Side-chain changes in a minibinder against an OB-fold domain

How can a pair of helices grip a surface of strands and loops, where small hydrophobic side chains lie among charges and exposed backbone? Covering nonpolar groups is favorable, but polar groups that lose their water need new partners. That is the problem this site poses on the target, an OB-fold nucleic acid binding domain-containing protein from Pseudomonadota.

Target sequence: MNVRTVAVSIVAGMLLSGAAFAHHSFSAEFDASKPIKLTGIVTKVEWTNPHVWFYINVKDEATGEVTNWGAEMGPPHGLQRSGWRRETLKIGESVSVDGFLARNGEKRMNARTVTLTATGGRPGQTLDADSSSRQGN

Starting minibinder, 68 residues: SEEDEVELYLRRIINLKEMMAIAEKKIKALEKLPKGDKKAQKKLKQYRDQYDQFAEQVEEVKEEWAQR

Co-folded model of the target and the binder:
């Protein structure tokens, strides 16, 4: 391969890497072919940019094992437009999260929707997680 | 309503205490294993840490309620 051919390949690779980088964050970290729905107790909420994370303890009913799962949502500003506030998820609450499993078997997911169970002083509701898996953005 | 807020508060406490009870059951089972069992000792530490975390969260929820 001559120097001109190598240089063209490097530039083309850099441009493709840039485009892939822009779309790569979801596909690199999460598997859209593996939908998952979890129900658990909220243990932590990280209301920060560029993504809000929350964590739930999920009990495996067959084994009794409790596993902590992390769920990624969109950024705070997008979530606020979708009806979220910093206090929407409360520690100790039971929630259901629908979304996509992280690659490599990590106990993490990209949330698509979060369903707050009807309990106490709040009726049940389903909220859009404004995540990178959402179509139309 | 005030009754709805009390019910949510109580449900959060109950949920956390159920997590503590699950951890306690695992701790008691693991404590029956030989202390030289390093896998069991690692799990024992994990469940004890979980229990303490949930207990702390119960107190945090109570403090939140008292301040409202």
């Amino acid at each position: 391969m001559n120097v001109r051919t190598v240089a063209v390949s490097i530039v083309a690779g850099m441009l493709l890497s840039g485009a892939a980088f822009a779309h790569h964050s979801f596909s690199a970290e999460f598997d859209a072919s593996k939908p998952i729905k979890l129900t658990g107790i909220v243990t932590k909420v990280e209301w920060t940019n560029p993504h809000v994370w929350f964590y739930i303890n999920v009990k495996d009913e067959a084994t009794g094992e409790v596993t902590n799962w992390g769920a990624e949502m969109g950024p705070p500003h997008g979530l606020q437009r979708s009806g979220w506030r910093r206090e929407t998820l409360k520690i100790g609450e039971s929630v259901s999260v629908d979304g996509f499993l992280a690659r490599n078997g990590e106990k993490r997911m990209n949330a698509r929707t979060v369903t707050l169970t009807a309990t106490g002083g709040r009726p049940g509701q389903t909220l859009d997680a404004d995540s990178s898996s959402r179509q139309g953005n | 309503s005030e009754e709805d807020e009390v019910e949510l508060y109580l449900r959060r406490i109950i949920n956390l205490k159920e997590m503590m009870a699950i951890a306690e059951k695992k701790i008691k089972a693991l404590e029956k294993l030989p202390k030289g069992d390093k896998k069991a000792q690692k799990k024992l530490k994990q469940y004890r840490d979980q229990y303490d975390q949930f207990a702390e969260q119960v107190e945090e929820v109570k403090e939140e309620w008292a301040q409202r």

All structures and outcomes here are computed predictions, untested by experiment. Each round alters the reference, the best design so far, and is compared with it. Residues belong to the binder unless marked as the target's.

1. What does R12Q do on the first helix? It is expected to hurt badly. R12 lies against target K90 and G92 and hydrogen-bonds to the backbone of target I91, whereas the variant cannot be placed with confidence. Glutamine may lack the reach or charge that suits this loop. The start remains the reference.

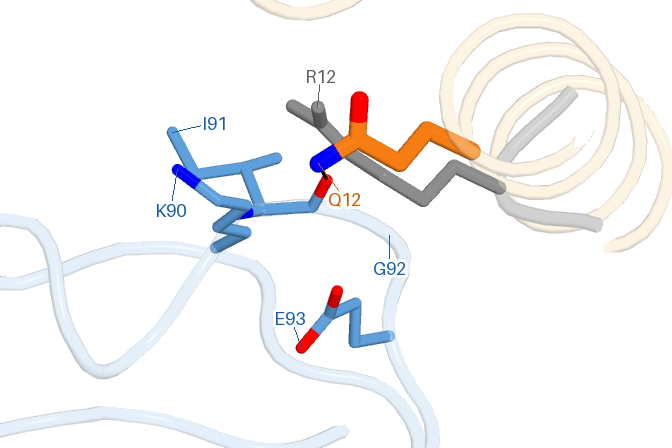
R12Q, with the old side chain gray, the new one orange, and target K90, I91, G92 and E93 blue. Only one of the repeated predictions is pictured each time, with dashes for its possible hydrogen bonds; the text goes by what most predictions agree on, which may be fewer bonds.

2. How does reversing the charge with R12E fare? The predicted effect is strongly negative, and no reliable pose emerges. Glutamate's side chain cannot donate a hydrogen bond to the target backbone as arginine's can, and nearby target E93 may repel it. R12 stays.

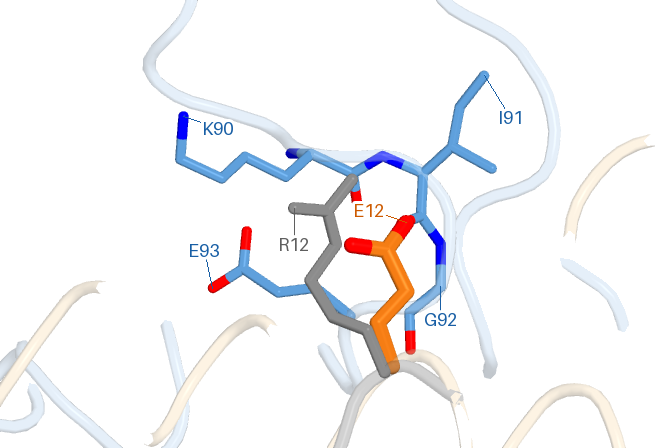
R12E laid onto the reference pose, beside target K90, I91, G92 and E93.

3. What about L8F/L16F/Q50N, spanning both helices? This variant is predicted to bind far worse and is dropped. In the reference, L8 touches target K90 and E93, L16 meets target G92, and Q50 grazes target V66. The variant's placement is uncertain. The rings might crowd the interface, but no single change can be blamed.

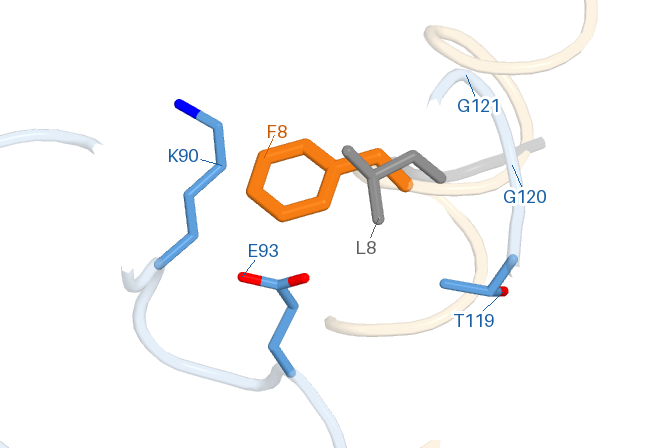
L8F laid onto the reference pose, with target K90, E93, T119, G120 and G121.

4. Does shortening a second-helix amide with Q57N matter? It is expected to help greatly and becomes the reference. Both amides hydrogen-bond to the backbone of target T43 and rest against target I91. Elsewhere, R11 gains contact with target T119, R12 with target E93, and M19 with target I41. Making the same bond with a shorter side chain may let the binder sit closer.

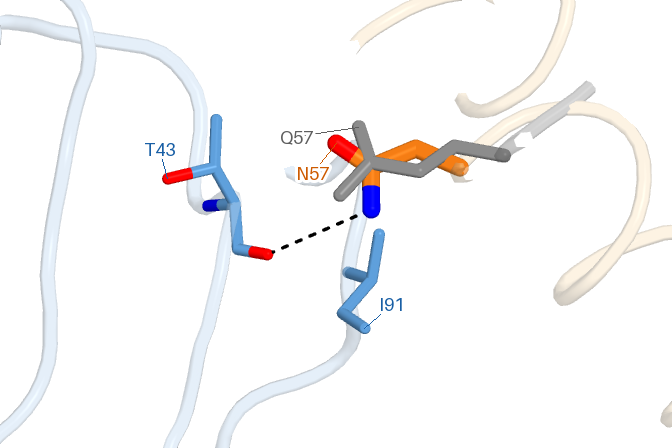
Q57N beside target T43 and I91.

5. What follows from K43A on the second helix? The predicted effect is negative, so K43 stays. Neither lysine nor alanine touches the target consistently here, and the contacts do not explain the result.

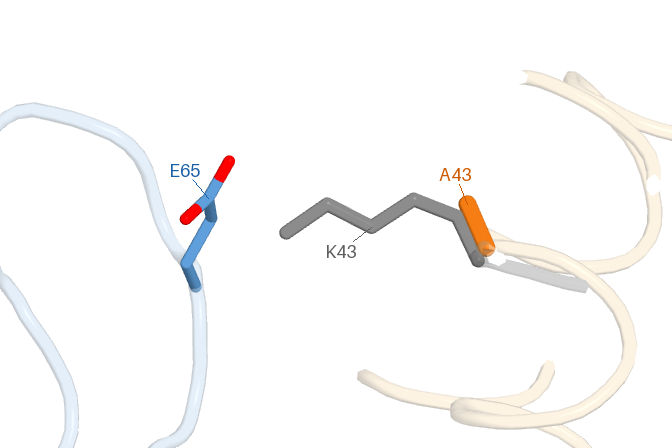
K43A shown with target E65.

6. How does M19I compare on the first helix? It is predicted to bind better and is carried forward. Methionine touches target I41 and V66, while isoleucine keeps only the former. D4 also gains a hydrogen bond to the backbone of target G121. A stiffer, branched side chain may seat the helix better on the strands.

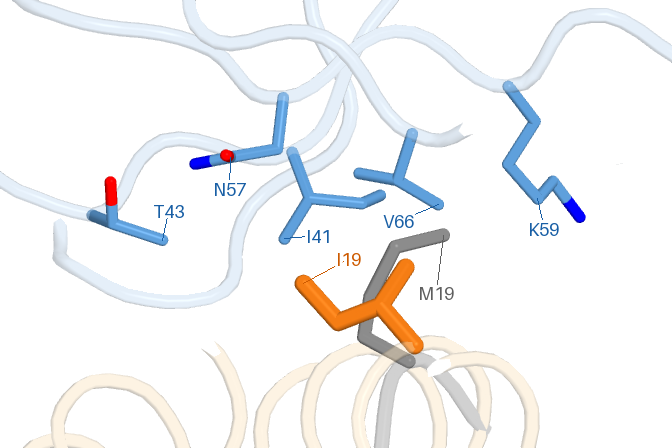
M19I among target I41, T43, N57, K59 and V66.

7. What is the effect of R11Q? It is expected to hurt and is not kept. From the first helix, R11 leans on target T119, whereas glutamine only brushes target G92 and T119. D4 loses its bond to target G121, and F54 its contact with target T43. Arginine's length may help steady this arrangement.

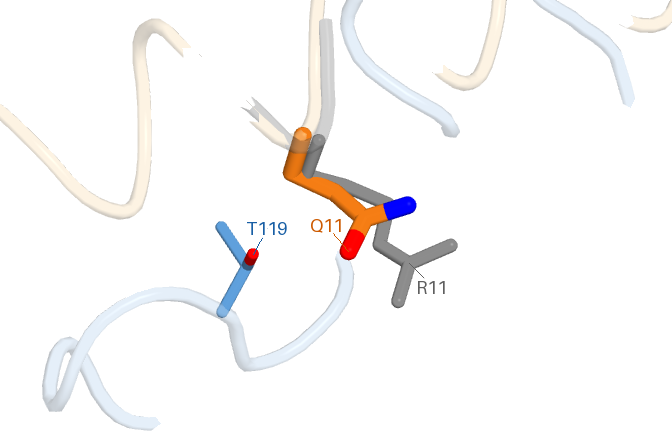
R11Q next to target T119.

8. What if I22G removes a first-helix side chain? Binding is predicted to be much worse. I22 nestles against target K59 and V66, while glycine makes no lasting contact. Q50 also loses its bond to the backbone of target V66, and N57 its packing against target T43. Lost hydrophobic cover and a floppier helix are both plausible causes. I22 stays.

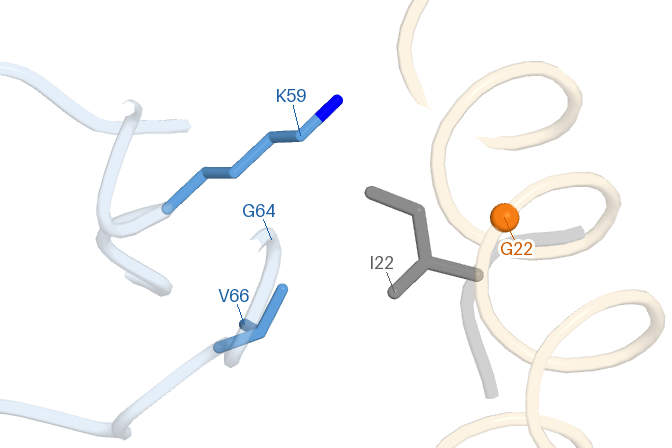
I22G with target K59, G64 and V66.

9. And N15D, which turns a first-helix amide into an acid? The predicted effect is large and negative, with no dependable pose. N15 touches target I41 and hydrogen-bonds to the backbone of target G92. Aspartate has a similar shape but no side-chain donor, so it probably leaves a charge poorly partnered. The reference stands.

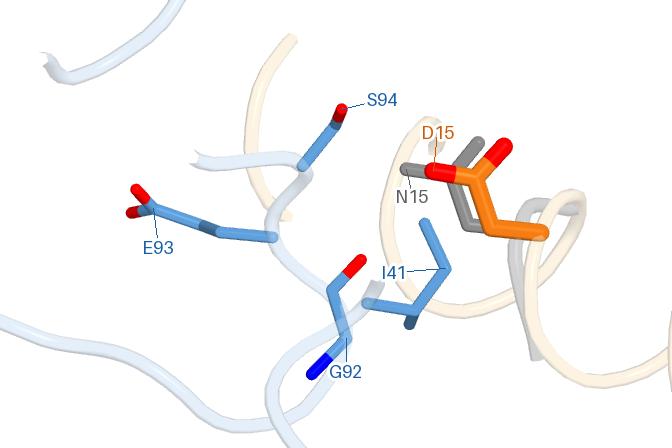
N15D laid onto the reference pose, near target I41, G92, E93 and S94.

10. What does E64D do late in the second helix? It is expected to hurt greatly and is dropped. E64 only skims target K90, and aspartate has no persistent partner. L16 gains contact with target I91, but D4, L8 and Q50 lose interactions with target G121, T119 and V66, respectively. The faint local contact hardly explains so large an effect, which may reflect a wider shift.

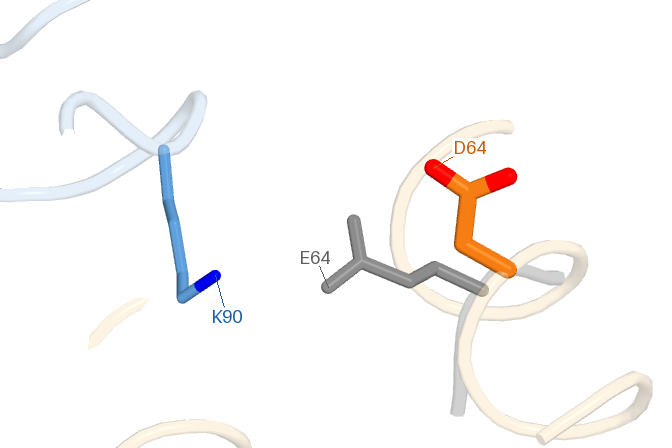
E64D shown with target K90.

11. How does the first helix take R12M/I19V/K26Y? The variant is predicted to bind far worse, and its position is unresolved. The reference, which stands, has R12 on the target's K90 to E93 stretch, I19 on target I41, and K26 bonded to the backbone of target T63. Earlier rounds make losing arginine a likely cause, though this round cannot separate the changes.

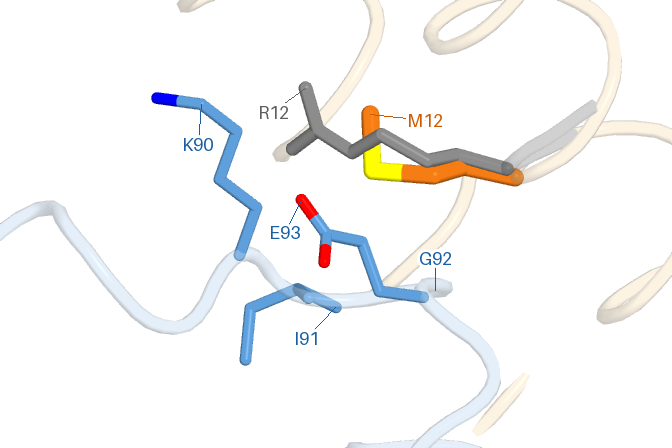
R12M laid onto the reference pose, beside target K90, I91, G92 and E93.

12. Does neutralizing a first-helix acid with E18Q matter? Predicted binding is about the same, so E18 remains. Its salt bridge to target K59 disappears, as does the bond from D4 to target G121. Neither seems essential, perhaps because water compensates.

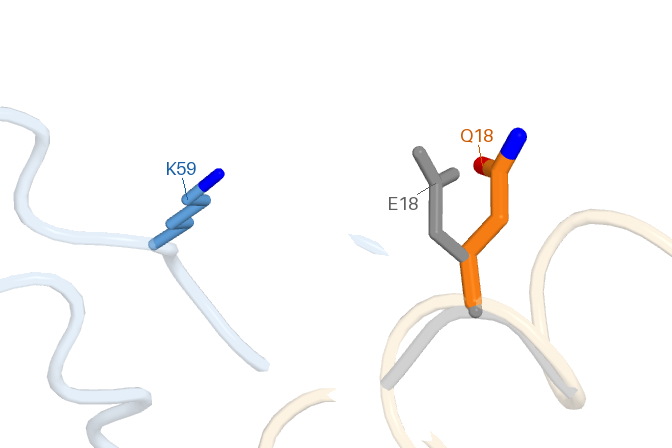
E18Q near target K59.

13. What comes of L8Q/Q50I/F54D? The predicted effect is positive, and all three enter the reference. L8 touches target K90, E93 and T119, whereas Q8 lies against target T119 and G120, bonding to the latter's backbone. I50 trades a backbone hydrogen bond with target V66 for nonpolar contact. D54 hydrogen-bonds to target T43 and N57, polar residues that F54 merely covers. Each pairing makes chemical sense, but none can be credited alone.

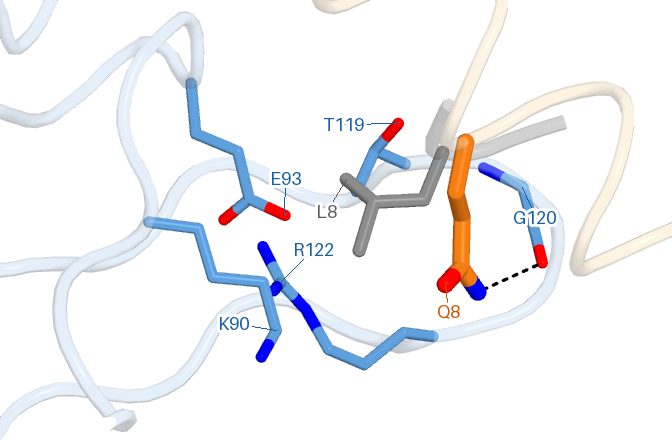
L8Q with target K90, E93, T119, G120 and R122.

14. Where does K26H lead on the first helix? The predicted effect is neutral, and K26 stays. Its salt bridge with target E65 gives way to packing against that residue and a hydrogen bond to the backbone of target G64. Y47 loses its bond to target E65, and V61 its contact with target I91. Gains and losses may cancel.

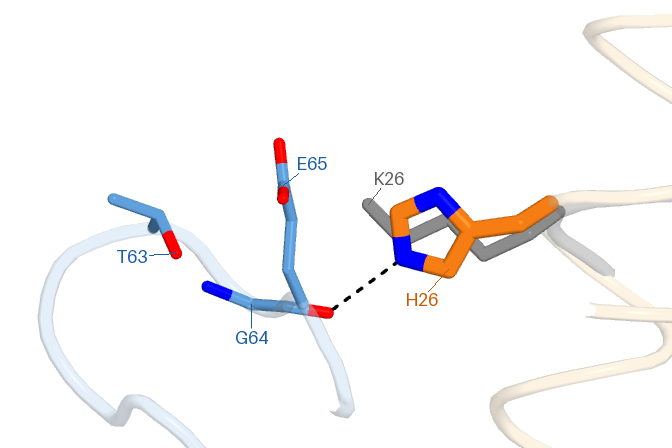
K26H beside target T63, G64 and E65.

15. What if Q53E adds a charge to the second helix? It is expected neither to help nor to hurt and is not adopted. Both side chains graze target T43 and K44, and glutamate also brushes target N68, without forming a salt bridge. D54 and N57 each lose a hydrogen bond to target T43, and I19 leaves target I41, at no evident net cost.

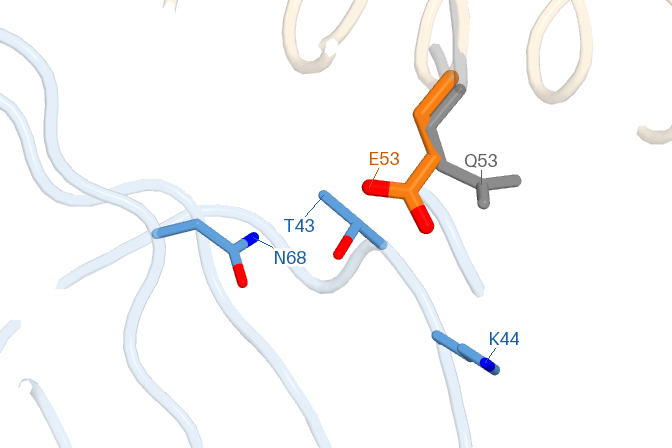
Q53E near target T43, K44 and N68.

16. How does a ring fare with Q8F? Predicted binding is essentially unchanged, leaving the reference in place. Phenylalanine gives up the bond to target G120 but spreads across target K90, E93, T119 and R122, while E64 gains a salt bridge to target K90. These contacts may compensate, or the bond may matter little.

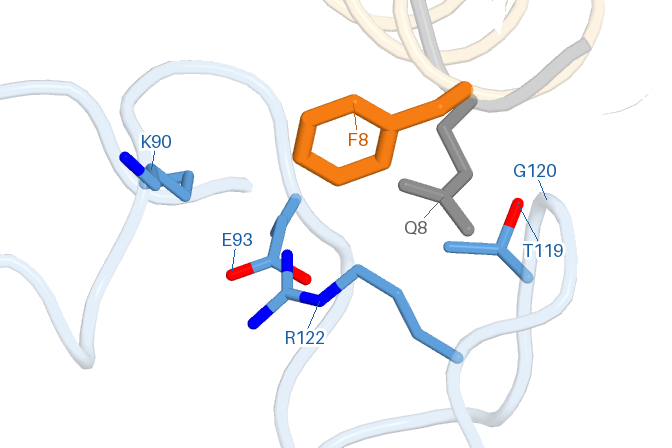
Q8F among target K90, E93, T119, G120 and R122.

17. And a small side chain, with Q8S? It is predicted to bind about as well, and Q8 stays. Serine loses the bond to target G120 and scarcely reaches target E93 and T119. This suggests that glutamine's contacts are dispensable in this design.

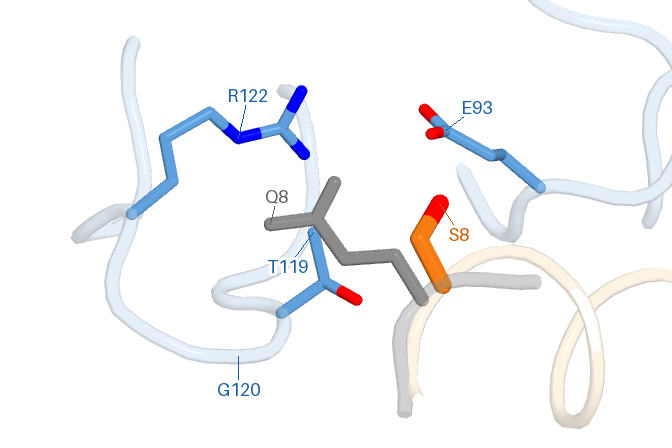
Q8S with target E93, T119, G120 and R122.

The best design comes from round 13 and carries L8Q/M19I/Q50I/F54D/Q57N. It is predicted to bind far better than the start, with a confidently modelled interface.

Final sequence: SEEDEVEQYLRRIINLKEIMAIAEKKIKALEKLPKGDKKAQKKLKQYRDIYDQDAENVEEVKEEWAQR

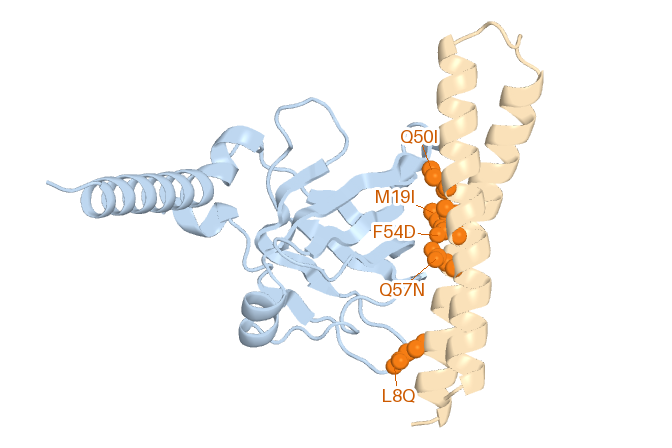
The final complex, with the target pale blue, the binder pale orange, and side chains that differ from the start as orange spheres.

What does this target want from a binder? On the first helix, the predictions favor hydrogen-bond donors facing the target's backbone: a long arginine at 12 for target I91 and a neutral asparagine at 15 for target G92. They also favor branched hydrophobic residues at 19 and 22, over target I41 and V66.

On the second helix, the predictions most clearly favor a short amide at 57, beside target T43. Nonpolar I50 on target V66 and polar D54 on target T43 and N57 are supported only as part of a combined change. Positions 8, 18, 26 and 53 tolerate the single changes tried.

The predictions argue against replacing R12, putting an acid at 15 or stripping 22 to glycine. They also favor keeping R11, K43 and E64, whose sparse contacts understate the predicted cost of changing them.